Interviewer: The target is a peptidoglycan binding domain-containing protein from Candidatus Levybacteria.

Target sequence: MQQTKKQKLRVKRKKFGLVLMLTGYSILLLTGFSYLVQLRFFPDALISPISKQSFASIAAVLERKKIAYESIEKIDNYYLIRMKDNGEVLIPDKKNLEEQVSSLQLILARLKIEGKTFRRLDFRYEKTVILF

Starting binder: KEPLLMLEDDEEMFRYILEIVEENIEDPEELREVKEELYEIFRRARRGGGGGRRRRREEEREAMREIMRVLRRYGIRVYFLP

Predicted structure:
Amino acid sequence: MQQTKKQKLRVKRKKFGLVLMLTGYSILLLTGFSYLVQLRFFPDALISPISKQSFASIAAVLERKKIAYESIEKIDNYYLIRMKDNGEVLIPDKKNLEEQVSSLQLILARLKIEGKTFRRLDFRYEKTVILF
Amino acid sequence: KEPLLMLEDDEEMFRYILEIVEENIEDPEELREVKEELYEIFRRARRGGGGGRRRRREEEREAMREIMRVLRRYGIRVYFLP
């Protein structure tokens, strides 16, 4: 009687071990396949997702406000914007982007009326700095 | 708002002005002379800030005008917007 019960328990443990191994294999295969599918279909998204989001945000604001630019580069804690008709603009990434681009728009309009161009326009500090 | 952060903001602006000077002045003797003039302006502006709020802002504006005058003598056109 006691030995028959021990034999039944040992067989159940072997079956549970097999089920656990098969379940683990299935999870690994599904995870591996999902990862390979992501790499094959979205290779660009894995290369620079954060940089792409950042550039799209500032580029979208600049284009919505109709500000012409040649390029946008992220450097540490600010964006470097090279302008078509002027030098460069430095916009910090931790301040409200809409407010800063609106200020840029006003300064550009003022300088155009005065017939002036700049080498650098820097918004990173408490006062806006213009270098001619 | 911590007092160190406000002091660091003023120091950051001054360091940036020194970087602009270093980018635009090649002669080591002129560079040293400009830096000494700018250091004097900065130290005087910080020492004189013990007045009221309006006096402090007026002293800051005066210091910025002096900095712009110094830089213009060396051919550097820098302006500060409020």

Designer: All structures and binding outcomes here are computed predictions, not measurements.

Interviewer: What happens with E12A/E23T/R77K/Y79F?

Designer: The modelled interaction gets much weaker, and the mutant has no reliable placement on the target. In the starting binder, Glu23 on the first helix forms a salt bridge with target Arg120, which neutral threonine cannot do. That may contribute, although the substitutions are not tested separately. The starting design stays.

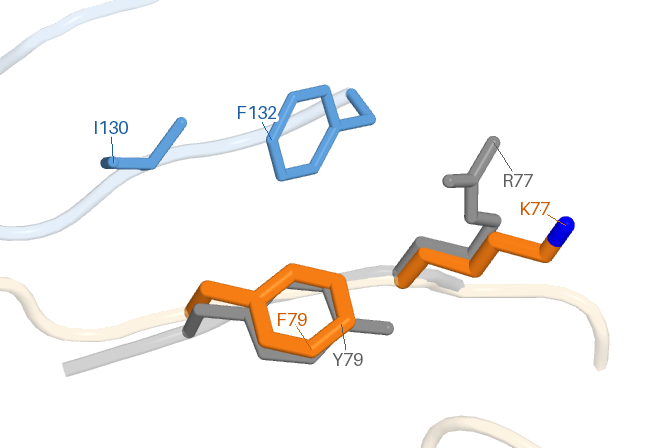
Binder substitutions Y79F and R77K near target Ile130 and Phe132, overlaid on the earlier pose, with old side chains gray, new ones orange and target residues blue. Throughout, dashed lines are the polar contacts of just the one model drawn; a bond that most other predictions lack is treated as absent in the text.

Interviewer: And Y16N/E23D/N24Y/L81V?

Designer: The modelled interaction weakens, leaving the pose uncertain. Originally, binder Tyr16 hydrogen-bonds to target Arg120 and Asp122, binder Asn24 hydrogen-bonds to target Arg119, and binder Leu81 rests against target Ile107, Thr128 and Ile130. The shorter side chains at 16, 23 and 81 may not reach their partners.

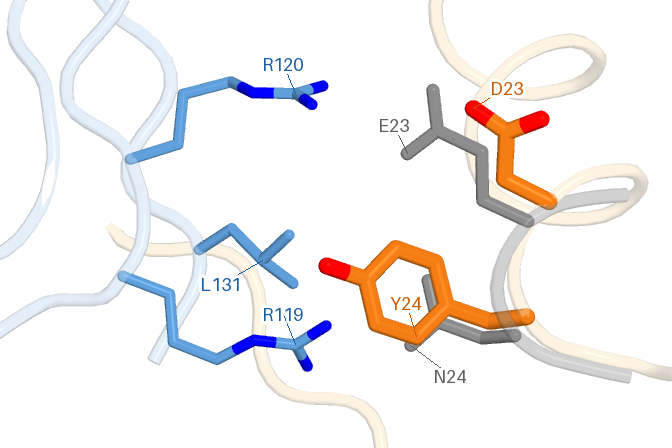
N24Y and E23D near target Arg119, Arg120 and Leu131, overlaid on the earlier pose.

Interviewer: What about M13L/Y16F/E23V/N24P?

Designer: The modelled interaction is far weaker, with no trustworthy pose. The binder gives up the polar groups that meet target Arg119, Arg120 and Asp122. Proline also lacks the backbone hydrogen that a helix relies on, so it may distort the binder at position 24.

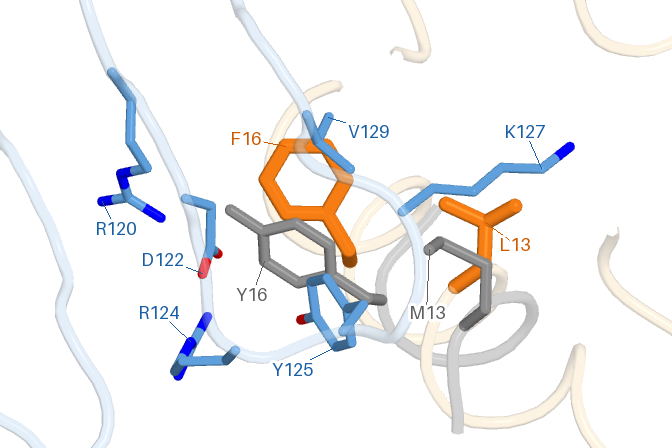
Y16F and M13L with target Arg120, Asp122, Tyr125, Lys127 and Val129.

Interviewer: How does Y16K/I20Q/E23D/V78A fare?

Designer: It gives a much weaker modelled interaction and no dependable pose. Lysine at binder position 16 would bring a positive charge toward target Arg120, while glutamine replaces the hydrophobic Ile20 that lies against target Leu131. Either could be costly. The starting design remains the best design so far.

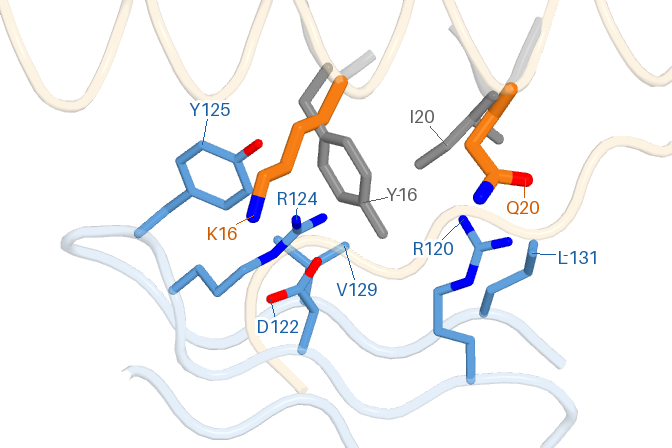
Y16K and I20Q near target Arg120, Asp122, Tyr125 and Leu131, overlaid on the earlier pose.

Interviewer: What does R56Y/R77D/Y79L/P82N do?

Designer: The modelled interaction gets much stronger. On the binder's strand, Leu79 keeps the backbone hydrogen bond to target Ile130, and its side chain now nestles against that isoleucine, whereas the tyrosine leaned on target Phe132. Binder Asn82 adds a hydrogen bond to target Lys127, which binder Met64 now touches too. Binder Asp77 holds target Phe132 as the arginine did, and position 56 makes no lasting contact.

Snugger packing along the strand may help, but no single substitution can take the credit. This becomes the best design so far.

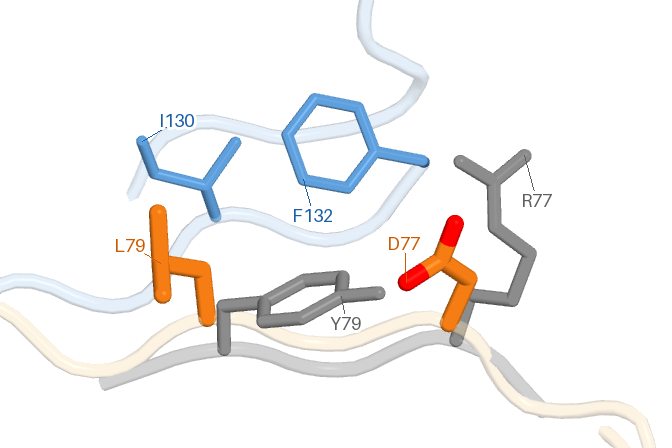
Y79L and R77D with target Ile130 and Phe132.

Interviewer: From there, what about E12D/Y16F/F80V/N82V?

Designer: The modelled interaction weakens sharply. Binder Phe16 still lies against target Tyr125 and Val129, but without a hydroxyl it loses the hydrogen bonds to Arg120 and Asp122. Binder Val80 gives up the phenylalanine's contact with target Val129, Val82 cannot hydrogen-bond to target Lys127, and Leu81 leaves target Ile107. New polar contacts from binder Asp9 and Asp10 apparently do not compensate.

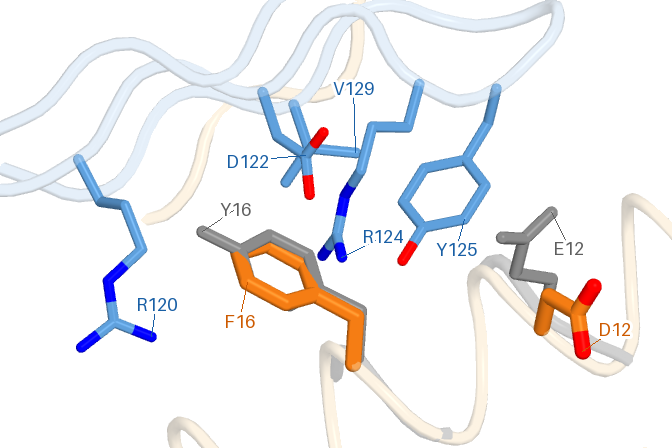
Y16F and E12D with target Arg120, Asp122, Tyr125 and Val129, the old binder overlaid on the new pose.

Interviewer: And D9E/Y16D/E23Q/V78T?

Designer: A far weaker modelled interaction results, with the binder's placement unresolved. Aspartate removes the ring at binder position 16 and would put a negative charge near target Asp122. Glutamine at 23 keeps glutamate's length but lacks the charge for a salt bridge with target Arg120.

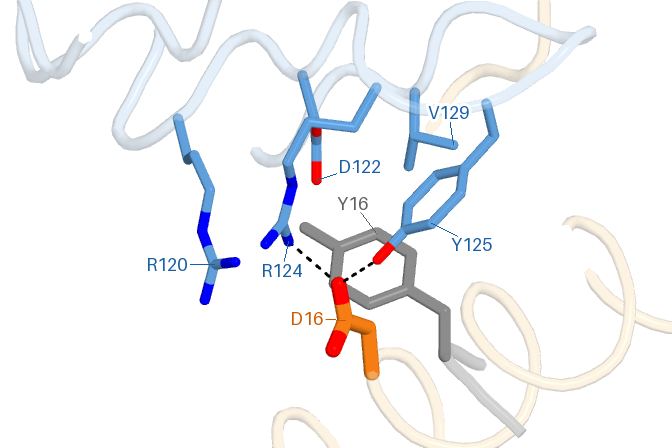
Y16D with target Arg120, Asp122, Arg124, Tyr125 and Val129.

Interviewer: What comes of M13Y/Y16M/I20Y/L79W?

Designer: The modelled interaction gets much weaker, and the pose shifts. Binder Trp79 spreads across target Arg110, Leu111, Lys116, Ile130 and Phe132, and binder Tyr13 hydrogen-bonds to the target backbone at Glu126 and Lys127. However, binder Met16 cannot reproduce the tyrosine's hydrogen bonds. The added bulk may push the binder out of its earlier fit.

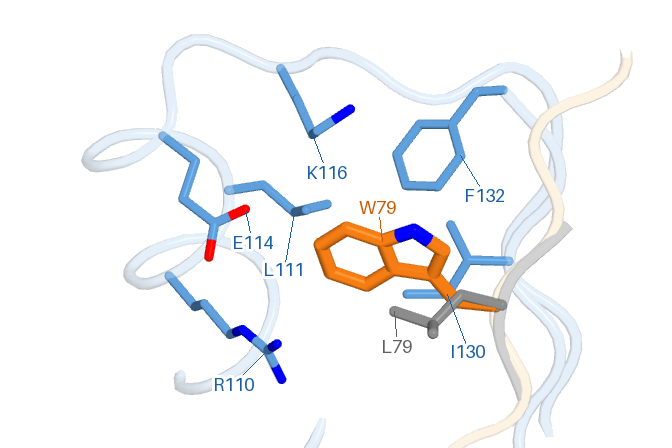
L79W with target Arg110, Leu111, Lys116, Ile130 and Phe132.

Interviewer: How about D9A/E12A/M13L/V21A?

Designer: Here the modelled interaction gets stronger. Binder Asp9 sat near the similarly charged target Glu126, whereas alanine simply rests against it, plausibly relieving repulsion. Binder Ala12 and Leu13 maintain contact with target Tyr125, and Leu13 still meets Lys127, though no longer Val129. Position 21 has no stable target partner. This is now the best design so far.

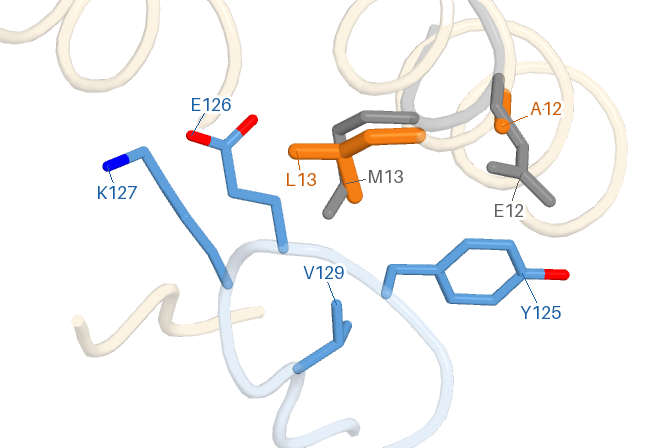
M13L and E12A with target Tyr125, Glu126, Lys127 and Val129.

Interviewer: What is the effect of E11R/G50R/R61E/D77R?

Designer: The modelled interaction is essentially unchanged. Binder positions 11, 50 and 61 make no consistent target contact. Arg77 grips target Phe132 as the aspartate does, partly through the backbone, which may explain why reversing its charge is tolerated. A salt bridge from binder Glu60 to target Lys127 disappears without evident cost. The mutant is not kept.

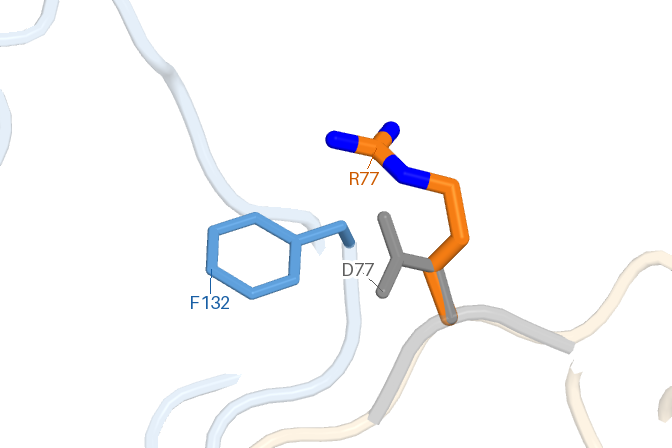
D77R with target Phe132.

Interviewer: And K1N/G49L/E60V/M64L?

Designer: This strengthens the modelled interaction. On the binder's third helix, Val60 gives up the glutamate's salt bridge with target Lys127, while Leu64 lies against that lysine as methionine did. Positions 1 and 49 have no regular target contact. The contacts do not explain the gain, though leucine in place of flexible glycine might steady the second helix. This becomes the best design so far.

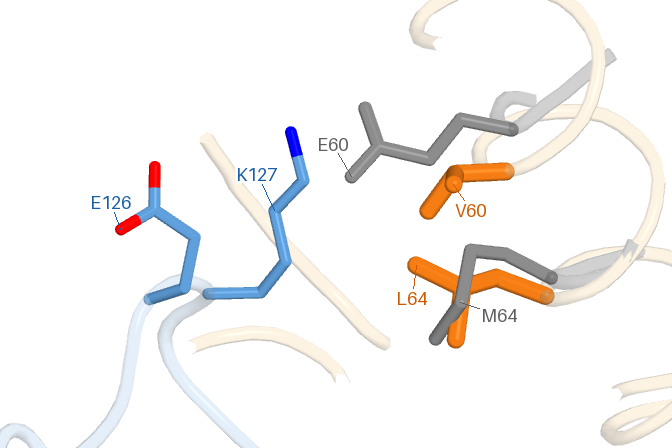
M64L and E60V with target Glu126 and Lys127.

Interviewer: What does L13F/L64D/I76R/V78I give?

Designer: A much weaker modelled interaction. Binder Asp64 gains a salt bridge with target Lys127, and Phe13 and Ile78 both press against target Val129. But binder Arg76 brings a positive charge close to target Arg119, and Ala12 loses touch with target Tyr125. That repulsion, or the cost of placing charges at formerly hydrophobic positions, may outweigh the additions.

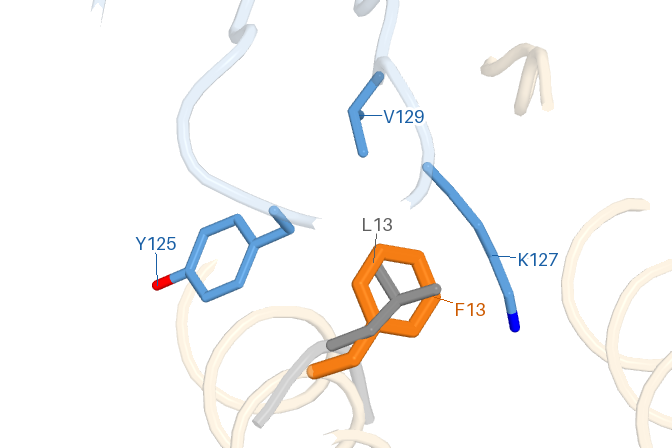
L13F with target Tyr125, Lys127 and Val129.

Interviewer: What about L5Y/A12E/G50R/D77R?

Designer: The modelled interaction holds about level. Binder Glu12 touches target Tyr125 just as alanine does, and Arg77 keeps its hold on target Phe132 despite approaching the positive Lys116. Positions 5 and 50 have no settled target contact. Positions 12 and 77 therefore look permissive, and nothing is carried forward.

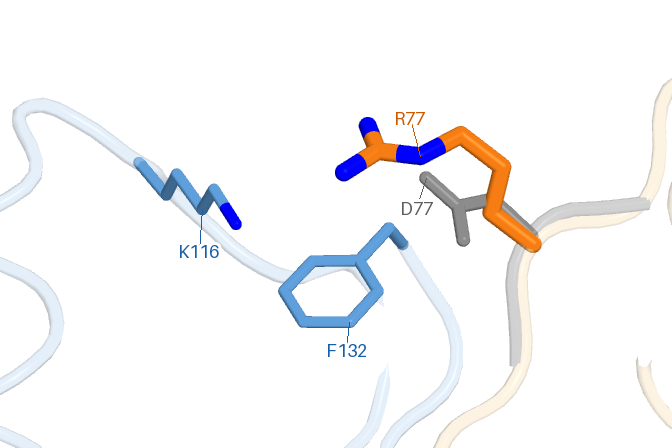
D77R with target Lys116 and Phe132.

Interviewer: How does A12S/R57N/L79V/L81H compare?

Designer: The modelled interaction gets weaker. The backbone hydrogen bonds along the strand survive, but binder Val79 trades side-chain contact with target Ile130 for Phe132. Binder His81 hydrogen-bonds to target Arg110 while giving up the leucine's contacts with Ile107 and Ile130. This suggests that covering those hydrophobic isoleucines is worth more than the new polar bond.

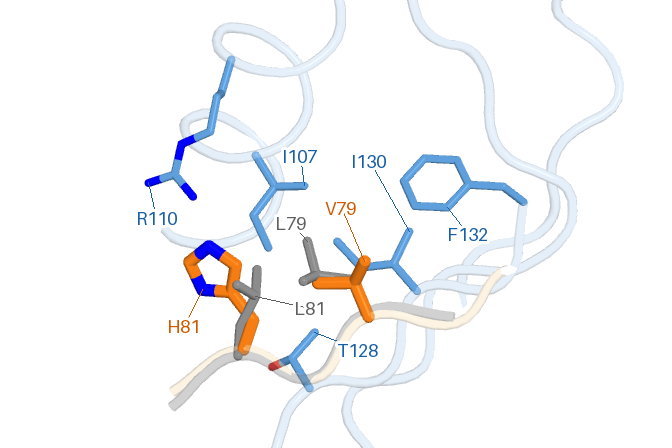
L81H and L79V with target Ile107, Arg110, Thr128, Ile130 and Phe132.

Interviewer: And I20N/I76F/L81M/N82M?

Designer: The modelled interaction becomes far weaker, and no convincing pose emerges. Binder Leu81 is replaced again, and Met82 cannot supply the asparagine's hydrogen bond to target Lys127. Binder Ile20 only grazes the target in the best design so far, but a polar asparagine there might disturb the binder's own packing. The cause remains uncertain.

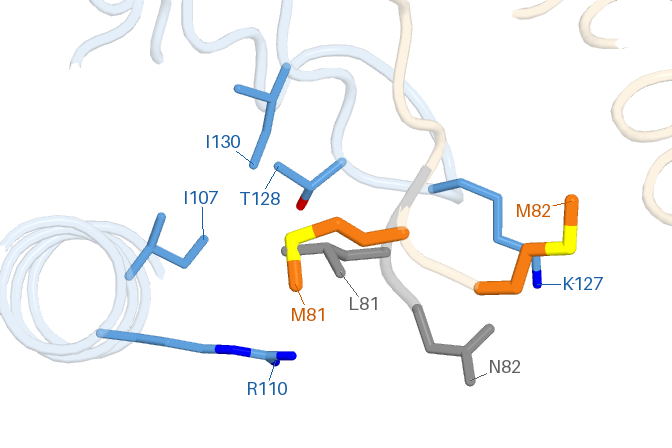
L81M and N82M with target Ile107, Arg110, Lys127, Thr128 and Ile130.

Interviewer: What happens with L13R/Y16G/I20F/E23D?

Designer: There is a large weakening of the modelled interaction, with no reliable pose. Glycine removes the entire Tyr16 side chain and tends to loosen a helix. Binder Arg13 would sit near the positive target Lys127, and Asp23 may be too short to reach target Arg120.

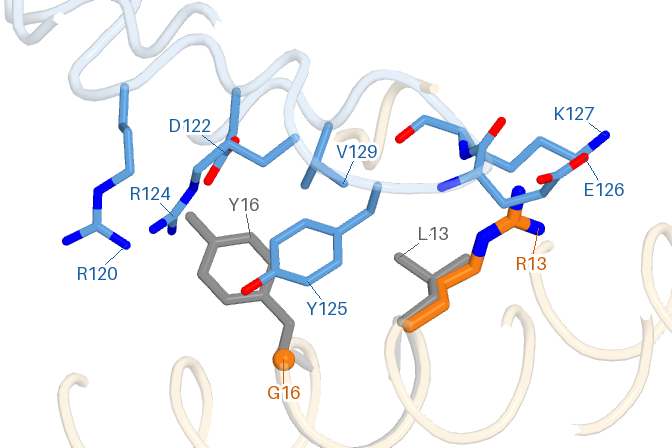
Y16G and L13R near target Arg120, Asp122, Tyr125 and Lys127, overlaid on the earlier pose.

Interviewer: What about A12Y/V78L/L79W/N82W?

Designer: The modelled interaction is much weaker. Binder Trp79 keeps its backbone bond to target Ile130, but its side chain moves to Lys116 and Phe132. Binder Trp82 leans against target Lys127 without the hydrogen bond. Although binder Leu78 fills in against target Val129 and Leu131, and Asp10 gains a salt bridge with target Lys127, the larger side chains seem to fit less well overall.

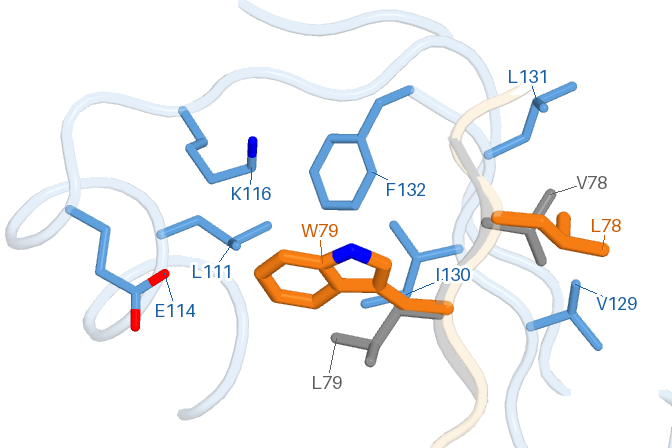
L79W and V78L with target Lys116, Val129, Ile130, Leu131 and Phe132.

Interviewer: And L5H/G50R/I76V/N82Q?

Designer: The modelled interaction stays about the same. Binder Val76 brushes target Leu131 as isoleucine does, and positions 5 and 50 still lack a consistent partner. Binder Gln82 loses the hydrogen bond to target Lys127, which suggests that this bond is dispensable. The mutant is not kept.

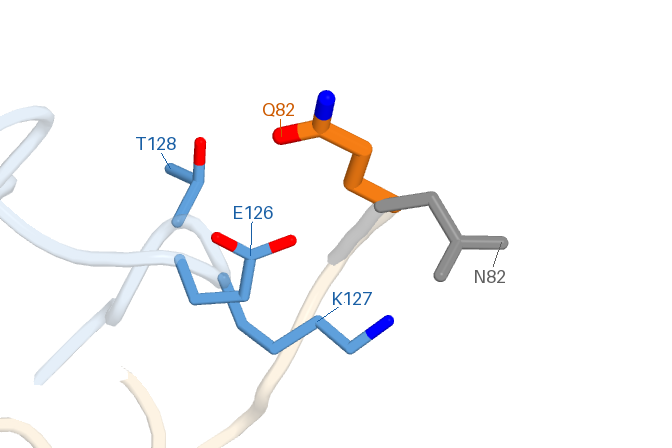
N82Q with target Glu126, Lys127 and Thr128.

Interviewer: Which design comes out best overall?

Designer: The one combining R56Y/R77D/Y79L/P82N, D9A/E12A/M13L/V21A and K1N/G49L/E60V/M64L. Its modelled interaction is much stronger than the starting design's, and its interface is confidently predicted.

Final binder: NEPLLMLEADEALFRYILEIAEENIEDPEELREVKEELYEIFRRARRGLGGGRRRYREEVREALREIMRVLRRYGIDVLFLN

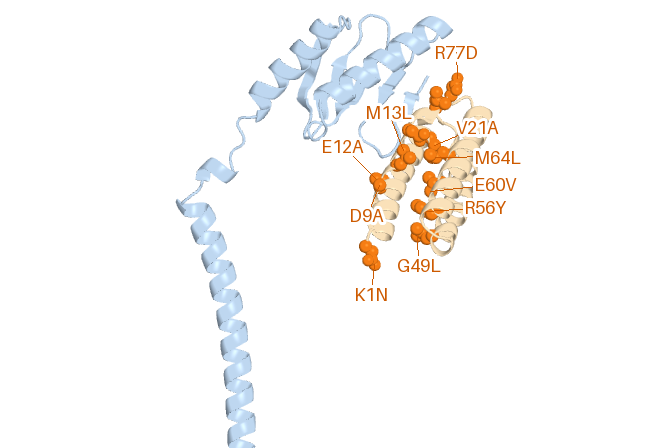
The final complex, with the target pale blue, the binder pale orange and side chains that differ from the start as orange spheres.

Interviewer: What does this target want from a binder?

Designer: The predictions favor a strand and a helix working together. Binder positions 77, 79 and 81 pair through their backbones with target Phe132, Ile130 and Thr128. Leucines at 79 and 81 cover the target's Ile130 and Ile107 patch, while binder Phe80 meets target Val129.

On the first helix, they favor Tyr16, whose ring contacts target Tyr125 and Val129 and whose hydroxyl suits Arg120 and Asp122. Binder Glu23 and Asn24 complement target Arg120 and Arg119. Every mutant replacing Tyr16, Ile20, Glu23 or Leu81 has a weaker modelled interaction, though always alongside other substitutions.

Near target Glu126 and Lys127, the preferred design has alanine at 9, leucines at 13 and 64, and asparagine at 82, where glutamine also serves. Position 12 accepts alanine or glutamate, and 77 accepts either charge. The predictions argue against tryptophan at 79, a positive charge at 76 beside target Arg119, and trading the strand's hydrophobic packing for polar contacts.